The starting design was a 70-residue minibinder with three helices and an acidic loop, modelled against a nitroreductase domain-containing protein from Actinomycetes. All structures and binding effects here were computed, not measured, so they may be mistaken.

Target sequence: MDNDTLLTTTRSVRRKLDLGRRVEPELLAECLRIAQQAPMAGSLLESFRWLVVDDQETKTQLAQFIRSGGEKSQAAYGHLVPPRTLASGQHLLAVLERIPAYVMACLPGRPSGDNASSTAFYGSAYPAVWSLQLALRTRGLGSTIVGYHLAEFEAETAHILGIPPEITQVATLAIGYTTTSTFRPATRPPLEQITYHNRWGTTSSLFG

Starting binder sequence: PSLEERAAELMRLIPEAFEAFATGASAEAQLEGSPLLAFVMFTVEGSDEDDDDDENSPENRFLRYLWELA

Backbone model:
């Protein structure tokens, strides 16, 4: 698979995860090692943590809280989306305990809410998360980001995992082998429509 | 309601939920907006997993409506 194919066809995967196939810790370690090469703020390099979860009892405990948050949000707003869009989210919630592996990106602290602090904090984790998703894709694995527990149940999931209260759960990936290798580029807005040249609001056909 | 009307309602709700976080509204007000933000991030965005996509599917038409309203 060439680089452009990898970058343009790595999608969120939910319905096409093989729930019956274990993900080997050795394969995850290989992908995590690749993801460590992503740039990160220097002050956070040694405090960033991956948390790998594949223990069945632990996944079952986590699933309660993720499902609770997800059901609340989907009940409130599910009527606003097409049925298949909602069904994809409902499928994920229905199978949370059967997802082969979860990986969580964690950082100590919580930013003060100003843009500079928030960008440095969350911007240090998400390059690594995306690099992990790309690395997983090259090994026939798929993933999707899950965070339904974050609004109300971050403390409860932290307790289950032994995460100290000062540690922020930045992102959680649900991970498994894919049942298909056929992924296509997503539909996206025209680049010219979302690209300004030299000043806000100034579009250019150079980016068409 | 039509797919376009549903997209418009979703796009109307997002700024209000985001405003609660951006202005430092009370924790209670921020928590009330959290189910919408979770829905957008993990149901709407997370369902972008179409490998047999019909360009005229309700899902793709819904996404186009969202972009037109953004």

The binder's first helix lay against target Tyr77, Leu80 and Pro82. Its second helix contacted both the target helix around Ser73 and the stretch from Ile145 to Glu152. The acidic loop then ran along the target's basic Arg11 to Lys16 segment, and the third helix reached the target near Pro82 and Arg188. Each step mutated the template, meaning the best binder up to that point.

## Step 1: p.Leu36Ala and p.Glu59Ser

Binder Leu36, in the second helix, rested against target Tyr77, while Glu59, in the third, touched target Pro82 and Arg84. Shortening both was predicted to be deleterious, and the template was kept. The variant could not be placed reliably on the target. Lost packing surface was a plausible cause, but neither mutation was tested alone.

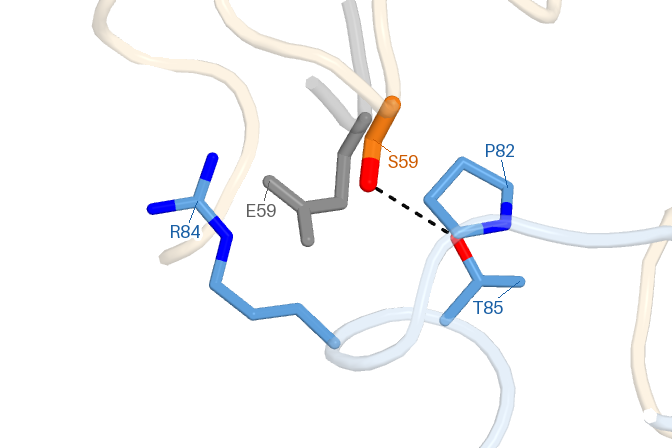
The p.Glu59Ser site near target Pro82, Arg84 and Thr85, with the old side chain in gray, the new one in orange and target residues in blue. These views use one predicted model apiece and draw its polar contacts as dashes; only those that persist from model to model count as bonds in the text.

## Step 2: p.Phe42Tyr and p.Ser47Thr

In the binder's second helix, Phe42 lay along target Ile145 to Tyr148 and made backbone hydrogen bonds to target Arg14 and Tyr148. Loop residue Ser47 touched target Thr85. Computed binding went up, and both mutations entered the template.

Tyr42 kept the same contacts, Thr47 grazed target Arg11 and Ser12, and binder Glu45 gained a hydrogen bond to target Ser12. Tyrosine preserved the aromatic ring while adding a hydroxyl, though this pair alone could not show which mutation helped.

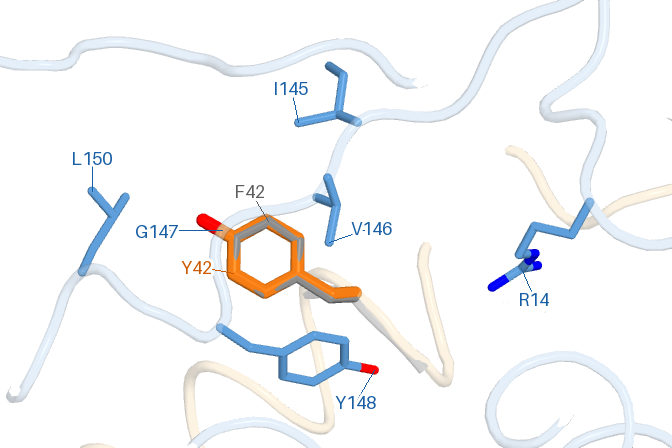
The p.Phe42Tyr site beside target Arg14 and Ile145 to Tyr148.

## Step 3: p.Glu9Val and p.Asp50Trp

Binder Glu9, in the first helix, leaned on target Leu80, and loop residue Asp50 only brushed target Lys16 and Arg184. The variant scored far below the template and was dropped. No dependable binding geometry emerged. Valine's low helix propensity, or a bulky indole replacing an acid near a basic surface, could have been responsible.

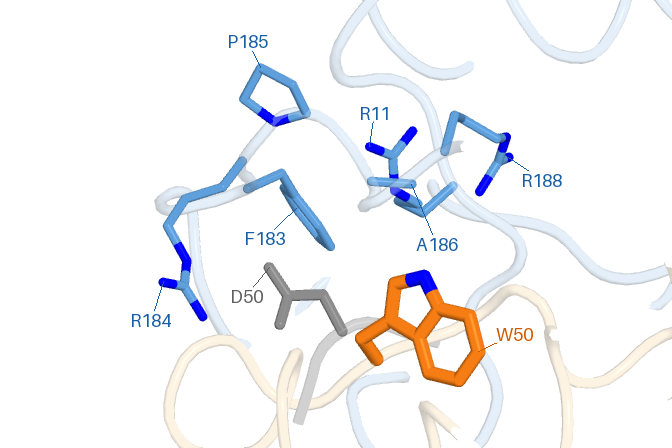
The p.Asp50Trp site with target Arg11, Phe183, Arg184 and Arg188.

## Step 4: p.Phe39Ile and p.Glu49Gln

Binder Phe39, in the second helix, nestled among target Gln74, Tyr77, Gly78 and Val81. Loop residue Glu49 contacted target Val13, Arg15 and the Lys16 backbone. The pair was predicted to be severely damaging and was discarded. The modelled complex was too uncertain to read contacts from, leaving the β-branched isoleucine and the lost negative charge as possible explanations.

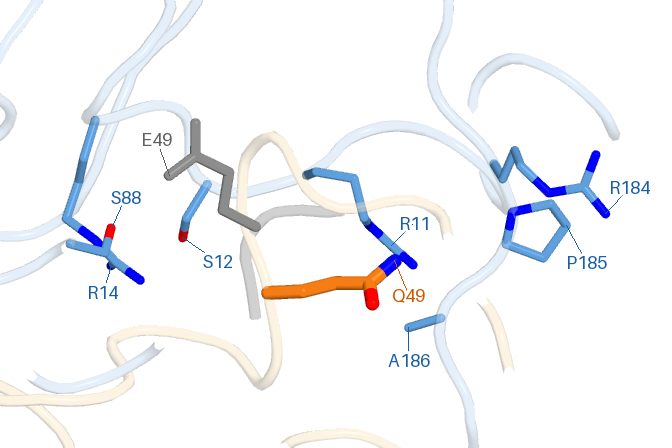
The p.Glu49Gln site among target Arg11, Ser12, Arg14 and Arg184.

## Step 5: p.Ala7Ile and p.Leu31Val

Ala7, in the binder's first helix, scarcely reached target Leu80, whereas Leu31, in the second, sat against target Ala151 and Glu152. Computed binding went down, so the template stood. Ile7 still made only marginal contact, and Val31 retained target Glu152 but lost Ala151. Valine's shorter reach may have mattered, although both mutations also put β-branched residues into helices.

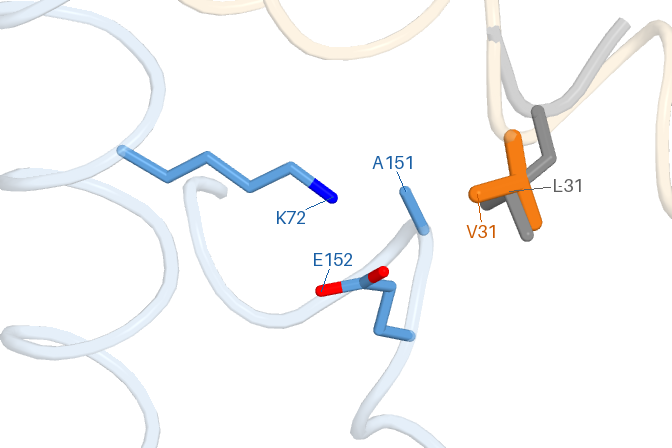
The p.Leu31Val site near target Lys72, Ala151 and Glu152.

## Step 6: p.Pro35Arg

Binder Pro35, in the second helix, touched target Lys72 and Ser73, with a backbone hydrogen bond to the latter. Arginine was predicted to be strongly beneficial and was carried forward.

Arg35 preserved those contacts and added a salt bridge to target Glu152, despite lying near the like-charged target Lys72. Binder Glu32 and Ser34 also gained contacts with target Tyr77 and Ala151, respectively. The salt bridge probably contributed, and removing a proline may also have let the helix sit better.

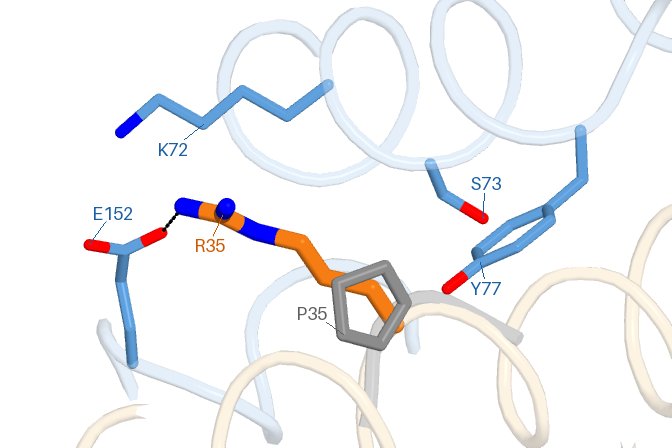
The p.Pro35Arg site with target Lys72, Ser73, Tyr77 and Glu152.

## Step 7: p.Pro15Arg and p.Leu36Val

Pro15, in the binder's first helix, had no consistent target contact, while Leu36 met target Tyr77. This combination was predicted to be neutral and was not adopted. Arg15 found no lasting partner, and Val36 still reached target Tyr77, suggesting that a somewhat smaller hydrophobic side chain sufficed there.

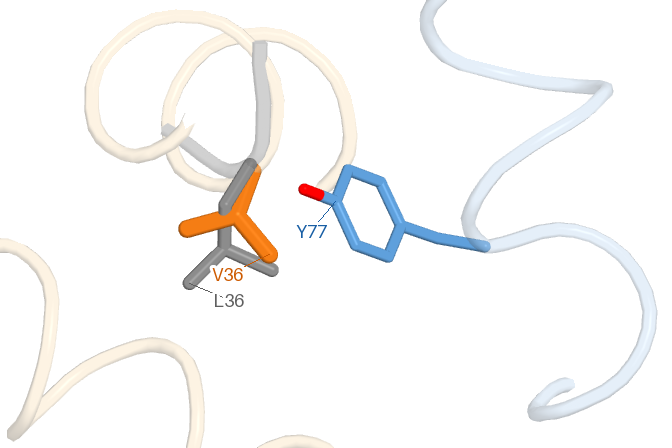
The p.Leu36Val site beside target Tyr77.

## Step 8: p.Arg6Met and p.Glu49Asp

Binder Arg6, in the first helix, lay against target Leu80, and Glu49 now touched target Arg14 and hydrogen-bonded to its backbone. Computed binding hardly moved, and the template stayed. Met6 spread across target Leu80 to Pro82, while Asp49 contacted target Arg14 to Lys16. The wider contacts brought no evident advantage, though the retained charge may explain why aspartate was accepted.

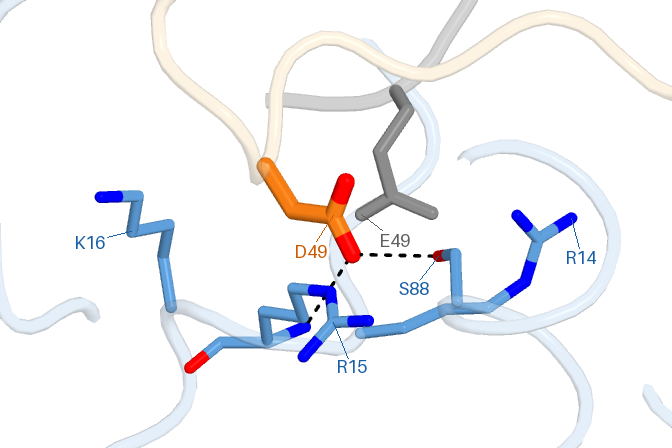
The p.Glu49Asp site near target Arg14, Arg15 and Lys16, with the old binder laid onto the new pose.

## Step 9: p.Phe39Leu and p.Thr47Ser

Binder Phe39 covered target Gln74, Tyr77, Gly78 and Val81, and Thr47 now rested on target Thr85. The mutations were predicted to be tolerated, with no gain to carry forward. Leu39 held only target Gln74 and Tyr77, and Ser47 made glancing contacts. An aromatic ring at position 39 therefore seemed dispensable, at least with leucine in this template.

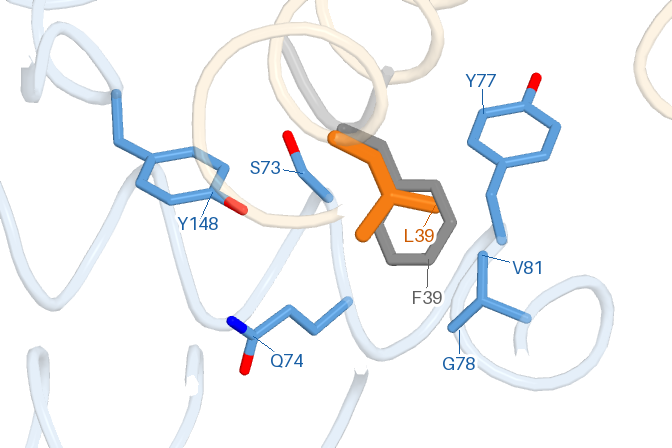
The p.Phe39Leu site with target Gln74, Tyr77, Gly78 and Val81.

## Step 10: p.Thr43Ile and p.Asp48Thr

Thr43, in the binder's second helix, hydrogen-bonded to target Gln74 and Tyr148. Loop residue Asp48 formed a salt bridge with target Arg188 and a backbone hydrogen bond to target Arg11. The variant scored about level with the template, which was retained.

Ile43 fitted against target Gln74, Thr85, Leu86 and Gly89, while Thr48 kept the backbone bond but lost the salt bridge. New packing may have offset the missing polar interactions.

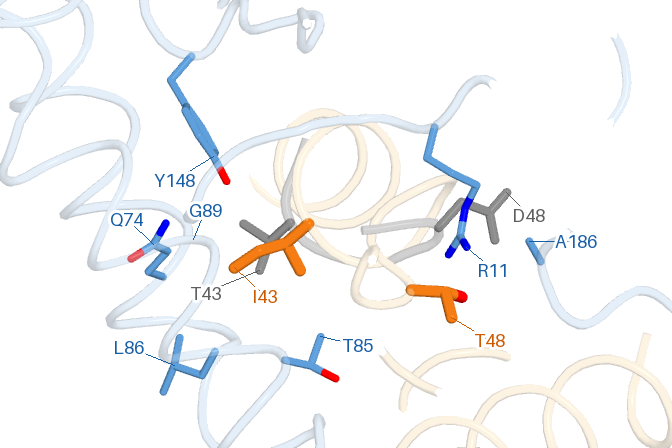
The p.Thr43Ile and p.Asp48Thr sites with target Arg11, Gln74, Thr85, Leu86 and Tyr148.

## Step 11: p.Arg35Pro and p.Glu49Asp

Binder Arg35 paired with target Glu152 and touched target Lys72 and Ser73, while Glu49 engaged target Arg14. Computed binding went down sharply, and the variant was set aside. Pro35 lacked the salt bridge, and the contacts gained by binder Glu32 and Ser34 in step 6 vanished. Asp49 paired with target Arg15. Since aspartate had been tolerated in step 8, the restored proline was the likelier cause.

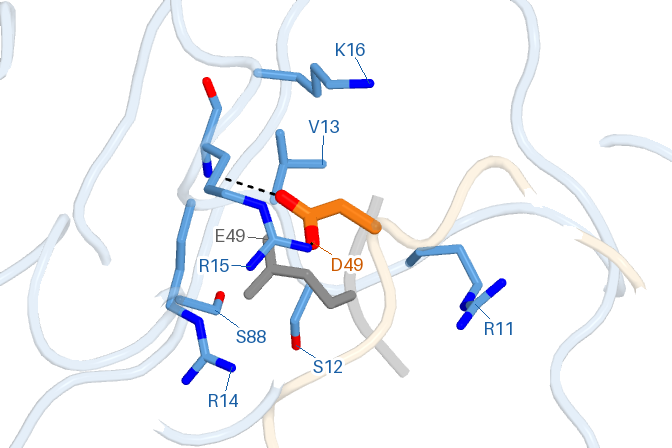
The p.Glu49Asp site along target Arg11 to Lys16.

## Step 12: p.Glu55Pro

Binder Glu55 sat in the loop without a persistent target partner. Proline there was predicted to be neutral, leaving the template unchanged. Pro55 likewise made no stable contact, which probably explained why losing a charge and restricting the backbone mattered little.

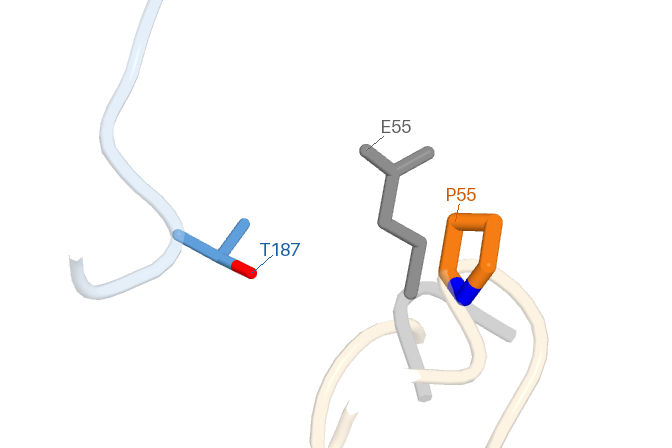
The p.Glu55Pro site with target Thr187.

## Step 13: p.Glu49Asp

Binder Glu49, which lay against target Arg14 and bonded to its backbone, was now shortened on its own. Computed binding held steady, and glutamate stayed in the template. Asp49 formed salt bridges with target Arg15 and Arg84, so this basic region seemed to accommodate either acid. That strengthened the case that p.Arg35Pro drove the loss in step 11.

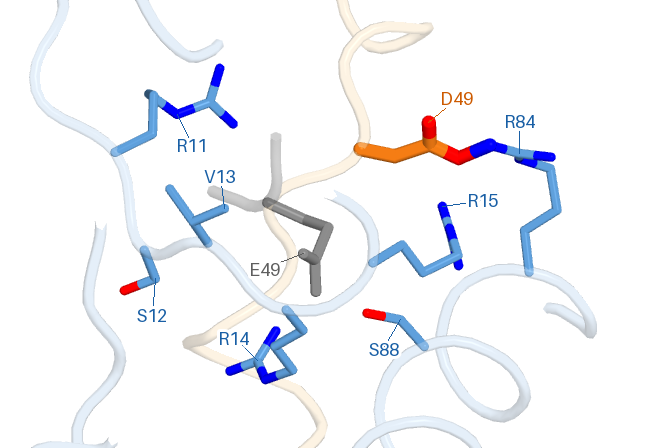
The p.Glu49Asp site near target Arg14, Arg15 and Arg84.

## Step 14: p.Gly46Tyr and p.Thr47Gly

At the end of the binder's second helix, Gly46 made a backbone hydrogen bond to target Arg14, and neighbouring Thr47 touched target Thr85. The pair was predicted to be advantageous and became part of the template.

Tyr46 lay against target Ile145, with backbone hydrogen bonds to target Ser12 and Thr144. The Gly47 backbone bonded to target Ser88, and binder Asp50 gained a salt bridge with target Arg184. The ring may have filled unused space while glycine let the loop adjust, but their contributions were not separated.

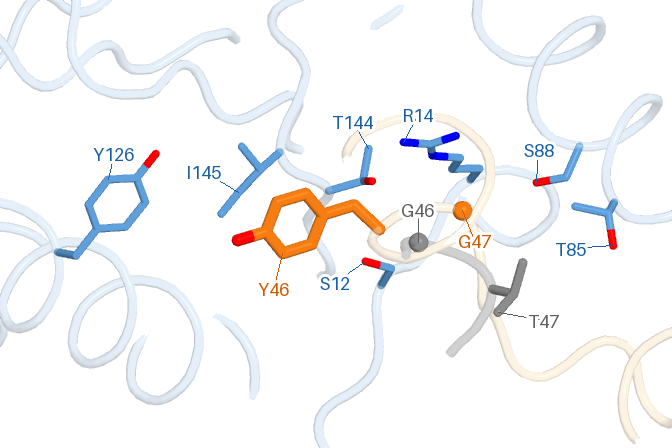
The p.Gly46Tyr and p.Thr47Gly sites with target Ser12, Ser88, Thr144 and Ile145.

## Step 15: p.Tyr42Phe

This mutation removed the hydroxyl from binder Tyr42, which lined target Ile145 to Tyr148 and made backbone bonds to target Arg14 and Tyr148. The variant scored below the template, so tyrosine remained.

Phe42 made the same contacts, so these did not explain the difference. Elsewhere, binder Gly47, Asp50 and Asp52 lost interactions with target Ser88, Arg184 and Lys16, respectively, hinting at an indirect effect on the loop.

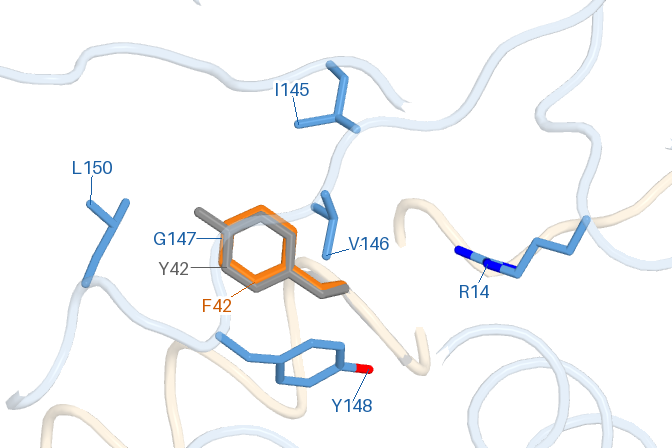
The p.Tyr42Phe site beside target Arg14 and Ile145 to Tyr148.

## Step 16: p.Glu59Pro

Binder Glu59, in the third helix, contacted target Pro82 and Arg84 and hydrogen-bonded to the latter's backbone. The mutation was predicted to be neutral and was not kept. Pro59 only skimmed that surface, but binder Pro58 gained contact with target Pro82, perhaps compensating.

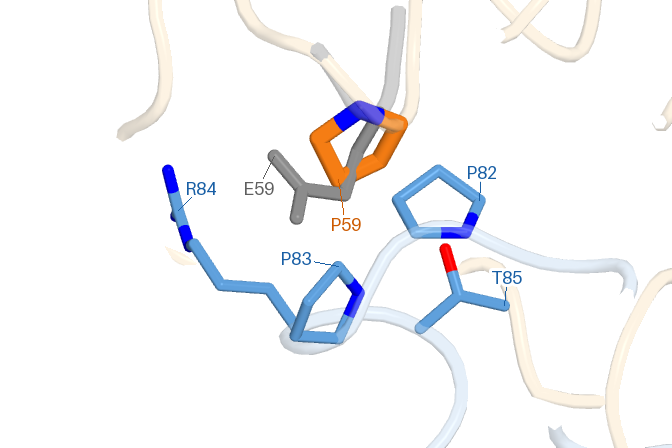
The p.Glu59Pro site near target Pro82 to Thr85.

## The resulting design

The best design was the template from step 14, carrying p.Pro35Arg, p.Phe42Tyr, p.Gly46Tyr and p.Ser47Gly relative to the start. It scored far above the starting design, and its interface was predicted with confidence.

Final binder sequence: PSLEERAAELMRLIPEAFEAFATGASAEAQLEGSRLLAFVMYTVEYGDEDDDDDENSPENRFLRYLWELA

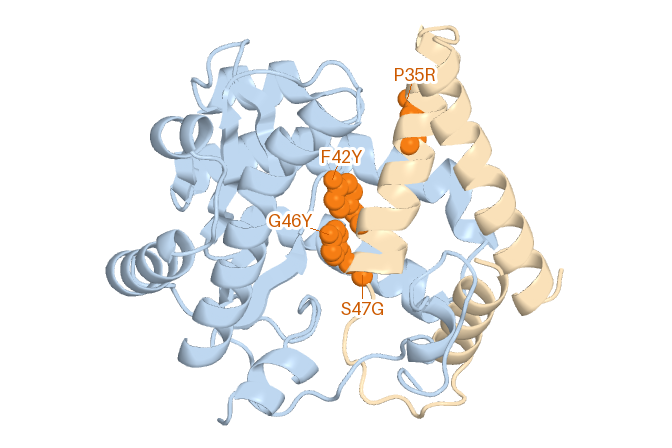
The whole final complex, with the target in pale blue, the binder in pale orange and side chains that differ from the start as orange spheres.

The predictions favored an interface built around the binder's second helix. The clearest preferences were arginine over proline at position 35, within reach of target Glu152, and tyrosine over phenylalanine at 42, against target Ile145 to Tyr148. Binder Tyr46 and Gly47 were favored as a pair. Hydrophobic residues at binder positions 36 and 39 covered target Tyr77, with valine and leucine, respectively, tolerated. An acidic loop complemented the target's basic surface, with either acid serving at binder position 49, while positions 15, 43, 48, 55 and 59 accepted the substitutions tried in the neutral steps.

Besides proline at 35, the predictions disfavored four binder combinations: Ala36 with Ser59, Ile7 with Val31 and, most strongly, Val9 with Trp50 and Ile39 with Gln49. Those warnings applied to the pairs, because their members were never tested separately.